Student: What surface does the binder cover? The target is an anaphase-promoting complex subunit 5 domain-containing protein from unclassified Cyanobacteriota, possibly just one domain, and the binder is a 71-residue miniprotein.

Target: MGKFQTANDCLQQSLSTARRIGYRKTEATALSYAALTHQFIGNQQIAIENLRECLVIATEIQDYNIEYLALDCLGCIYTSQGNYHLAIECIRQSLEVTRQNNLLQKEFYILGNLGATYVRIKDYDSATNTLKQML

Starting binder: MDKKLKVLADILDVVRAAYNEFEKSGLADSDDGLEVIKEEIKKYIKKIIKELEEKDEDDDDLIELLRDILN

Tutor: Its three helices cover a largely helical patch within the target's last stretch, Leu104 to Leu135. Every residue we name above 100 is therefore the target's, and the rest are the binder's. All structures and binding changes here are computed, not measured. Each variant is compared with the baseline, the best design so far.

Student: Tyr19, in helix 1, lies against Phe108 and Met134 and hydrogen-bonds to the Met134 backbone. What does Tyr19 to His do?

Tutor: Computed binding goes down. His19 touches Tyr109 instead, and Arg16 loses its contacts. The smaller, more polar ring probably cannot fill tyrosine's place.

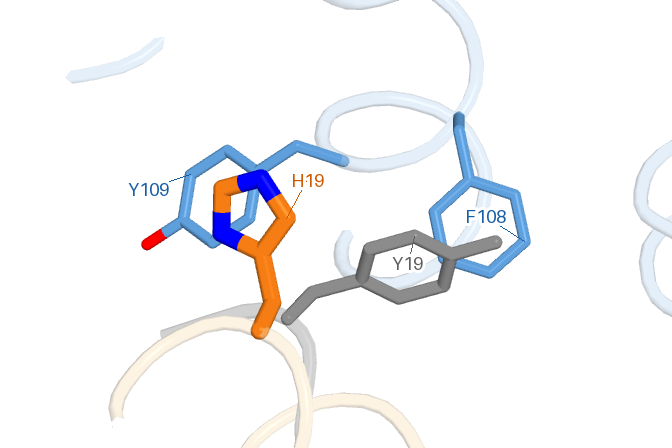
Tyr19 to His near Phe108 and Tyr109, with the old side chain gray, the new orange and target residues blue. Dashes in these pictures mark polar contacts in a single prediction; the text follows the consensus of the predictions, so the two can differ.

Student: What about Lys38 to Leu, Ile41 to Val and Leu65 to Phe? The first two touch Leu135, the third Thr128.

Tutor: Computed binding drops sharply. No reliable arrangement of the complex emerges, so the cause stays unclear.

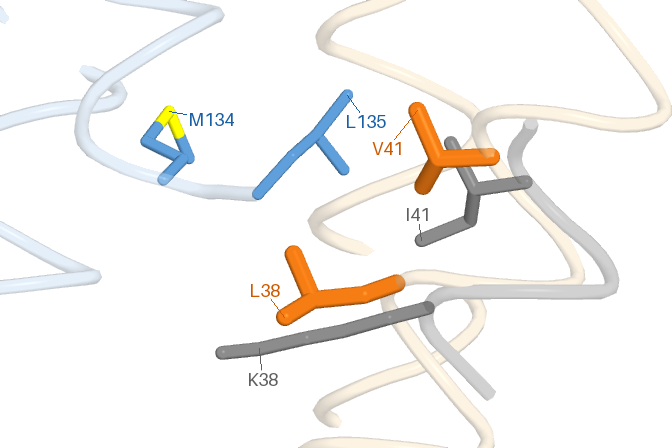
Lys38 to Leu and Ile41 to Val beside Met134 and Leu135, overlaid on the earlier complex.

Student: Asp2 hydrogen-bonds to Tyr124, Leu8 rests on Tyr124 and Thr128, and Glu23 has no lasting contact. Suppose we combine Asp2 to His, Leu8 to Gln and Glu23 to Lys?

Tutor: Computed binding goes far down, and the binder's placement becomes uncertain. Polar glutamine may suit Leu8's greasy surroundings poorly, though it isn't tested alone.

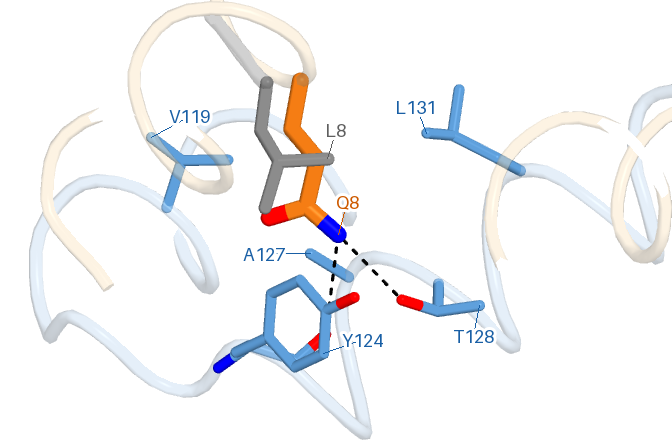
Leu8 to Gln among Val119, Tyr124, Thr128 and Leu131.

Student: And Asp2 to Glu, Ile45 to Tyr and Leu65 to Lys? The originals bond to Tyr124, graze Leu135 and touch Thr128, respectively.

Tutor: There is a large fall in computed binding. Glu2 loses contact, although Tyr45 reaches Leu131 and Leu135, and Lys65 forms a salt bridge with Asp125. Those gains may come at the cost of fit, since Leu12, Val15 and Lys38 each lose a contact.

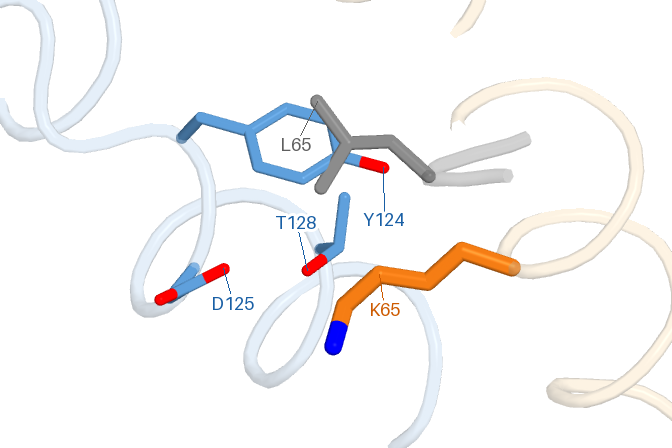
Leu65 to Lys near Tyr124, Asp125 and Thr128.

Student: Arg16 covers Gly112 and hydrogen-bonds to Asn113. How does Arg16 to Leu fare?

Tutor: Down goes computed binding. Leu16 meets Tyr109 and Gly112, but its side chain cannot hydrogen-bond. This spot may prefer something long with a polar tip.

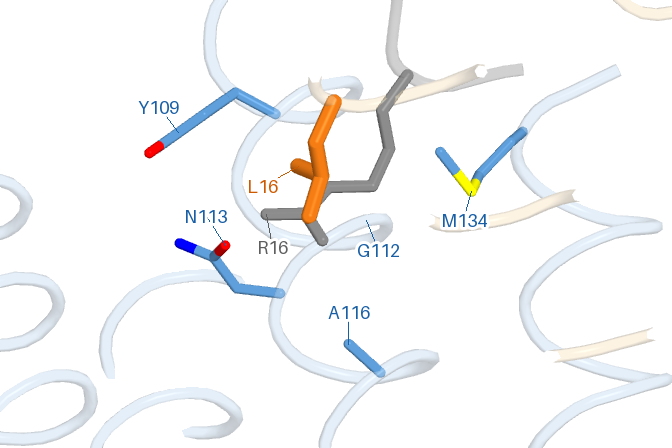
Arg16 to Leu near Tyr109, Gly112 and Asn113.

Student: Ala28 sits in a loop without a regular target contact. What happens with Ala28 to Leu?

Tutor: Computed binding goes up, making this the baseline. The Leu28 backbone hydrogen-bonds to Gln105, Glu23 pairs with Lys106, and Lys38 reaches Phe108. Since the new bond comes from the backbone, leucine may help by repositioning the loop.

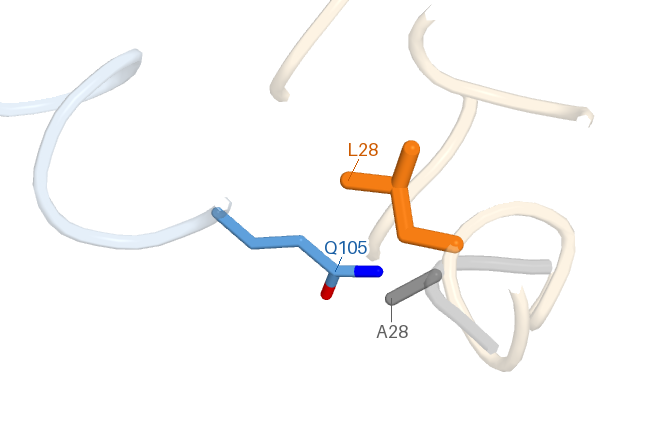
Ala28 to Leu beside Gln105.

Student: In this baseline Leu8 leans on Tyr124. What about Leu8 to Ala?

Tutor: Computed binding plunges. Ala8 only brushes Thr128 and Leu131, and probably leaves a hollow that leucine fills. With nothing else substituted, this shows how much the position matters.

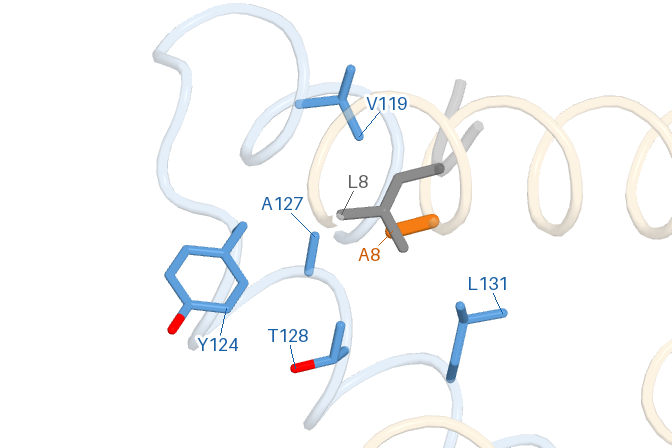
Leu8 to Ala among Val119, Tyr124, Thr128 and Leu131.

Student: Leu5 touches Val119 and Tyr124, Ile45 grazes Leu135, and Asp68 forms a salt bridge with Lys132. How about Leu5 to Ala, Ile45 to Val and Asp68 to Ser?

Tutor: Computed binding holds about level, and the baseline stays. Ala5 keeps Tyr124, Val45 loses contact, and Ser68 just skims Thr128 and Lys132. Both the salt bridge and Leu5's bulk seem dispensable.

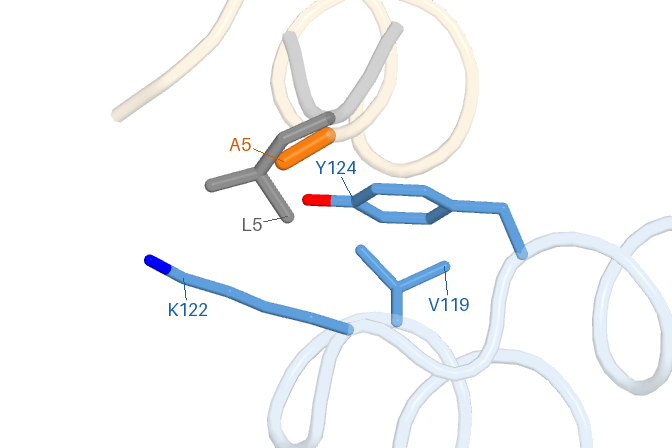
Leu5 to Ala near Val119, Lys122 and Tyr124.

Student: What of Met1 to Ser, Asp68 to Ile and Asn71 to Ser? Met1 is clear of the target, Asp68 pairs with Lys132, and Asn71 grazes that lysine.

Tutor: Computed binding rises, and all three enter the baseline. Ile68 settles against Thr128, Ser71 hydrogen-bonds to Lys132, and Ser1 stays clear. Nonpolar packing plus a new polar partner may outweigh the salt bridge, but the contributions can't be separated.

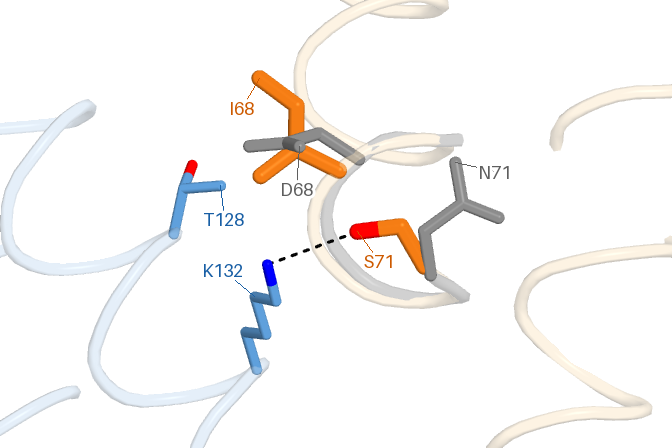
Asp68 to Ile and Asn71 to Ser beside Thr128 and Lys132.

Student: Asp2 and Leu8 contact Tyr124, while Lys42 touches Leu135 and hydrogen-bonds to its backbone. What follows from Asp2 to Leu, Leu8 to Glu and Lys42 to Asn?

Tutor: A steep loss of computed binding, with no dependable docking position. Burying a charge at position 8 is a plausible cause, though the other substitutions may contribute.

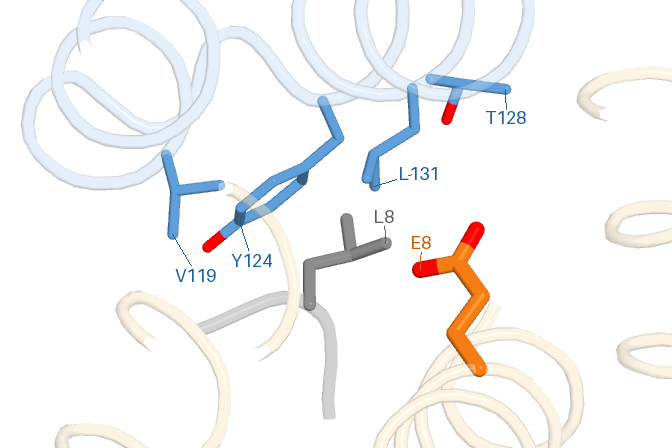
Leu8 to Glu near Val119, Tyr124 and Leu131, overlaid on the earlier complex.

Student: Consider Leu5 to Glu, Ala9 to Thr and Leu65 to Met. Leu5 touches Val119 and Tyr124, Ala9 grazes Val119, and Leu65 meets Thr128.

Tutor: Computed binding hardly moves, so none is kept. Glu5 gains a salt bridge with Lys122 and a hydrogen bond to Tyr124, while Thr9 and Met65 keep their predecessors' contacts. Leu12 trades Val119 for Ala116, so gains and losses may cancel.

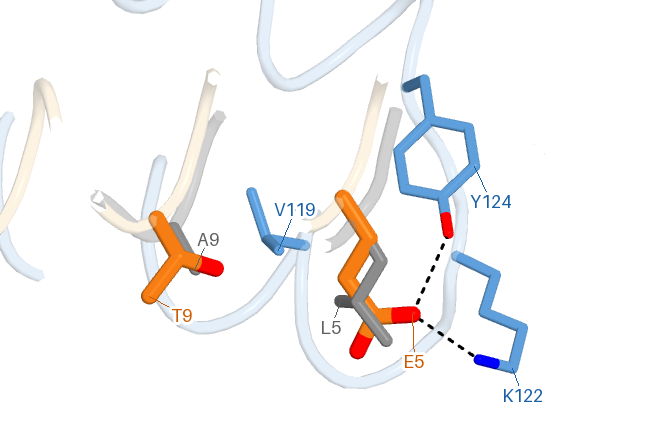
Leu5 to Glu and Ala9 to Thr near Val119, Lys122 and Tyr124.

Student: And Leu5 to Glu and Ala9 to Thr, at those same spots by Val119, together with Glu51 to Lys, which is off the interface?

Tutor: This time computed binding goes down. Glu5 still pairs with Lys122 but lacks the Tyr124 hydrogen bond, and Lys42 loses its bond to Leu135. Lys51 touches no target residue, so its effect would be indirect, and the two variants also differ at position 65.

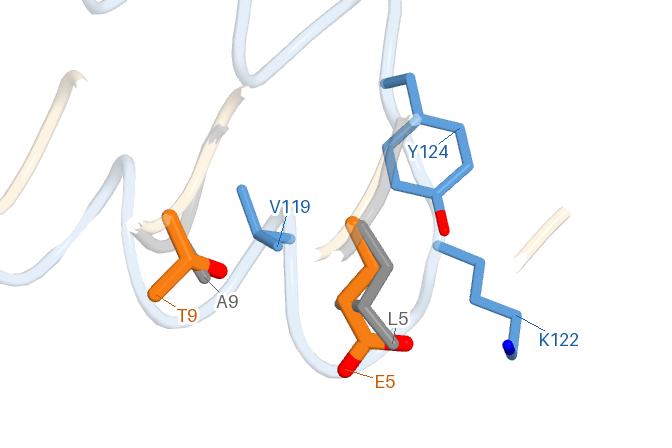
Leu5 to Glu and Ala9 to Thr beside Val119, Lys122 and Tyr124.

Student: Ala9 grazes Val119, Leu34 lies on Phe108, and Lys42 bonds to Leu135. What about Ala9 to Pro, Leu34 to Ile and Lys42 to Glu?

Tutor: Computed binding falls a long way. Pro9 meets Val119 and Ile34 adds Gln105, but Glu42 loses the bond. Proline may distort helix 1, and glutamate's side chain cannot donate a hydrogen bond as lysine's does.

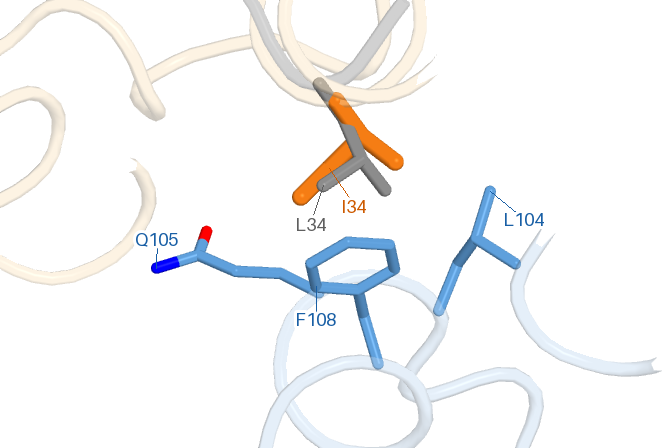
Leu34 to Ile near Leu104, Gln105 and Phe108.

Student: How do Arg16 to Lys, Ile41 to Thr and Leu65 to Met do? Their present partners are Asn113, Leu135 and Thr128, in that order.

Tutor: Computed binding is essentially unchanged, as is the baseline. Thr41 and Met65 keep those partners, while Lys16 only brushes Gly112, Asn113 and Ala116. Length and positive charge may thus matter more at position 16 than the hydrogen bond itself.

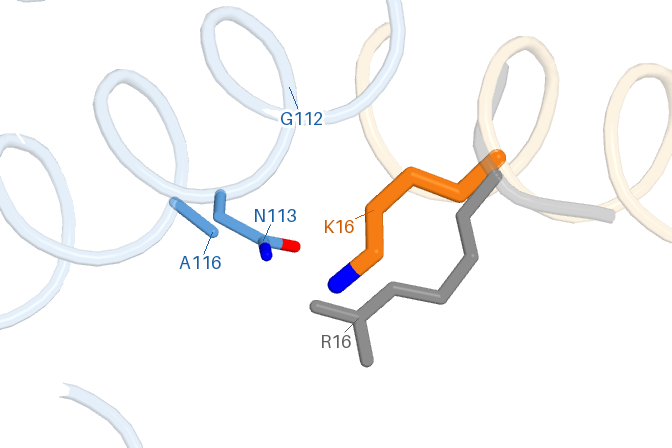
Arg16 to Lys near Gly112, Asn113 and Ala116.

Student: Val15 touches Phe108, while Glu40 and Glu54 have no regular target contact. What comes of Val15 to Ile, Glu40 to Arg and Glu54 to Ala?

Tutor: Computed binding goes up, and this becomes the baseline. Ile15 spans Phe108 and Met134, its extra carbon plausibly filling nonpolar space. Arg40 and Ala54 stay off the target, but could help through charge or helix stability.

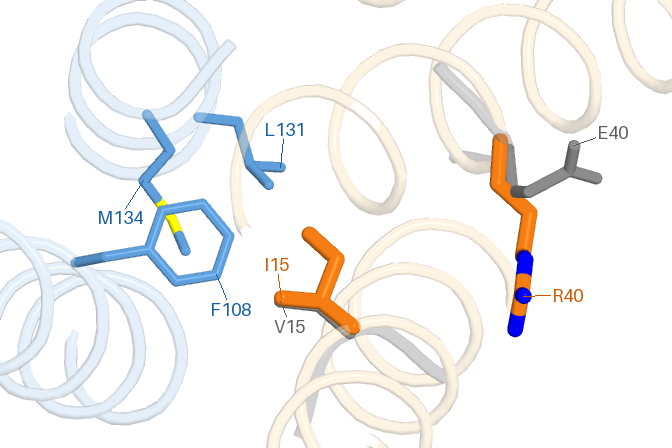
Val15 to Ile and Glu40 to Arg, shown with Phe108, Leu131 and Met134.

Student: Now Ser1's backbone bonds to Tyr124, Lys42 bonds to Leu135, and Ile69 rests on Thr128 and Leu131. Suppose we make Ser1 to Val, Lys42 to Ile and Ile69 to Arg?

Tutor: Computed binding drops heavily, and the complex cannot be modelled with confidence. Isoleucine lacks lysine's hydrogen-bonding tip, and arginine brings positive charge near Lys132; either could be responsible.

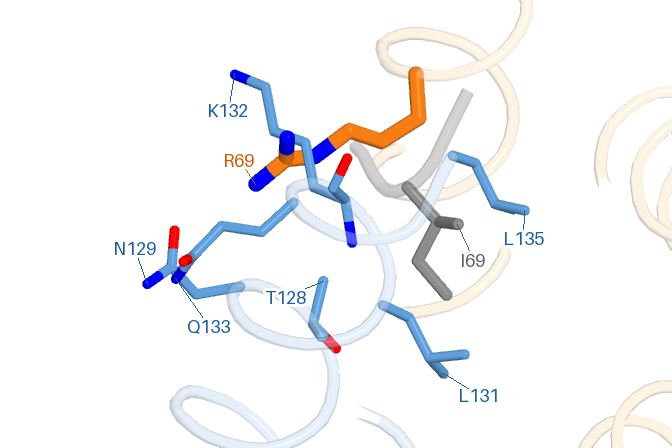
Ile69 to Arg near Thr128, Leu131 and Lys132, overlaid on the earlier complex.

Student: Tyr19 now lies on Phe108 and Tyr109 and bonds to the Gln105 backbone. Ile68 touches Thr128, and Ile69 touches Thr128 and Leu131. What about Tyr19 to Gly, Ile68 to Gln and Ile69 to Phe?

Tutor: The result is much lower computed binding. Gln68 bonds to Lys132 and Phe69 adds Lys132 and Leu135, but Gly19 loses every contact. Removing the ring probably matters, given the histidine variant, and glycine may also loosen the helix.

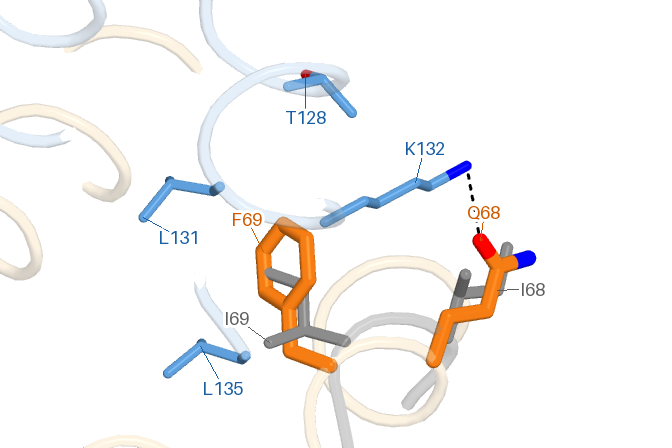
Ile69 to Phe and Ile68 to Gln near Thr128, Leu131, Lys132 and Leu135.

Student: And Arg16 to His, Asp29 to Gly and Ile41 to Lys? Arg16 contacts Tyr109 and Asn113, Asp29 grazes Gln105, and Ile41 touches Leu135.

Tutor: Computed binding goes down steeply. His16 loses contact and Gly29 still grazes Gln105. Lys41 bonds to the backbones of Leu131 and Met134, but Tyr19 and Lys42 lose their hydrogen bonds. Histidine may be too short, and a charge at position 41 may disturb the packing.

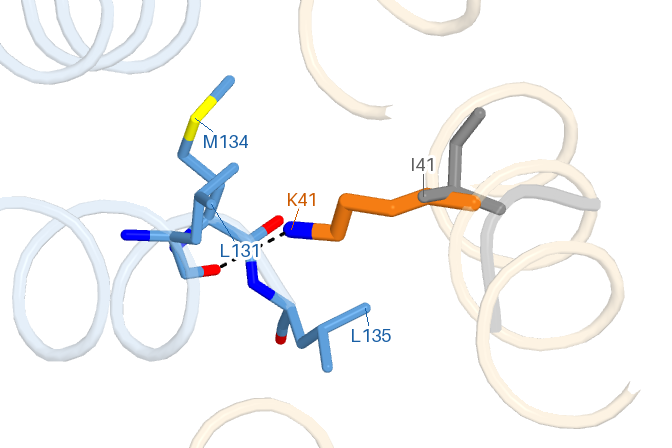
Ile41 to Lys near Leu131, Met134 and Leu135.

Student: Leu28 bonds to Gln105, Lys38 lies on Phe108 and Leu135, and Ile69 meets Thr128 and Leu131. What do Leu28 to Ile, Lys38 to Glu and Ile69 to Val do?

Tutor: They bring a large decline in computed binding. Val69 keeps both partners, but Ile28 loses Gln105 and Glu38 loses Phe108. Arg16 and Tyr19 also leave Tyr109, suggesting that this end of the interface loosens.

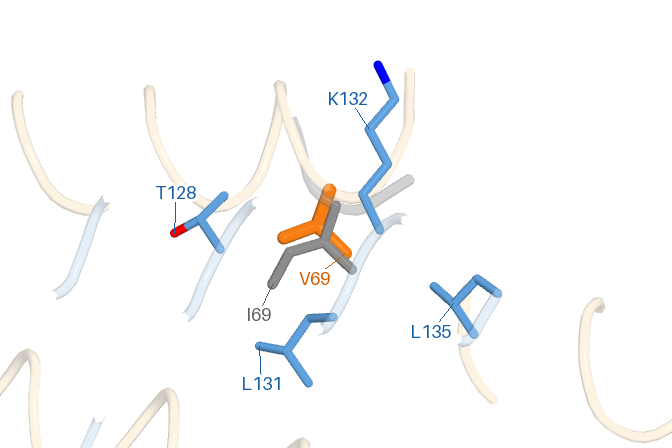
Ile69 to Val near Thr128 and Leu131.

Student: Which design comes out best overall?

Tutor: The one carrying Met1 to Ser, Val15 to Ile, Ala28 to Leu, Glu40 to Arg, Glu54 to Ala, Asp68 to Ile and Asn71 to Ser. Its computed binding is far above the starting design's, and its interface is predicted with confidence.

Final binder: SDKKLKVLADILDVIRAAYNEFEKSGLLDSDDGLEVIKERIKKYIKKIIKELEAKDEDDDDLIELLRIILS

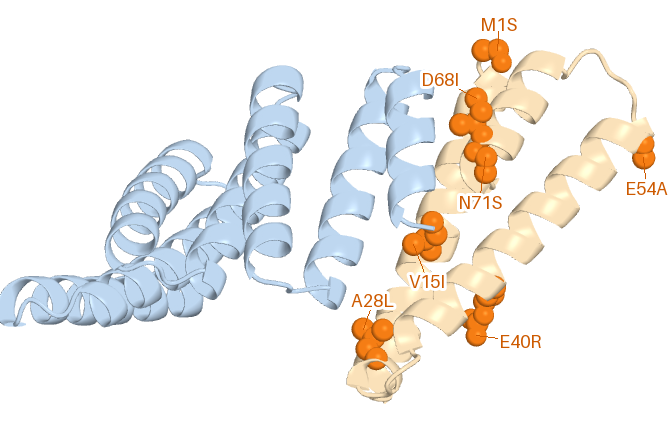
The final complex, with the target pale blue, the binder pale orange and side chains that differ from the start as orange spheres.

Student: So what does this target want from a binder?

Tutor: The predictions favor a nonpolar stripe along helix 1: Leu8 against Val119 and Tyr124, Ile15 against Phe108 and Met134, and between them Leu12, which is never varied. They also favor tyrosine at 19 over Phe108 and Tyr109, a long, positive side chain at 16 near Asn113, and leucine at 28, whose backbone meets Gln105.

With less certainty, because these positions change only in groups, they favor Lys38 and Lys42 around Leu135, an uncharged residue at 41, nonpolar side chains at 65, 68 and 69 over Thr128, and Ser71 beside Lys132. Position 5 is tolerant.

They argue against shrinking positions 8 or 19 or putting leucine at 16, and probably against polar residues at 8, proline at 9 and charges at 41, 65 or 69. A new salt bridge or hydrogen bond is no guarantee of higher computed binding, especially when existing packing is lost.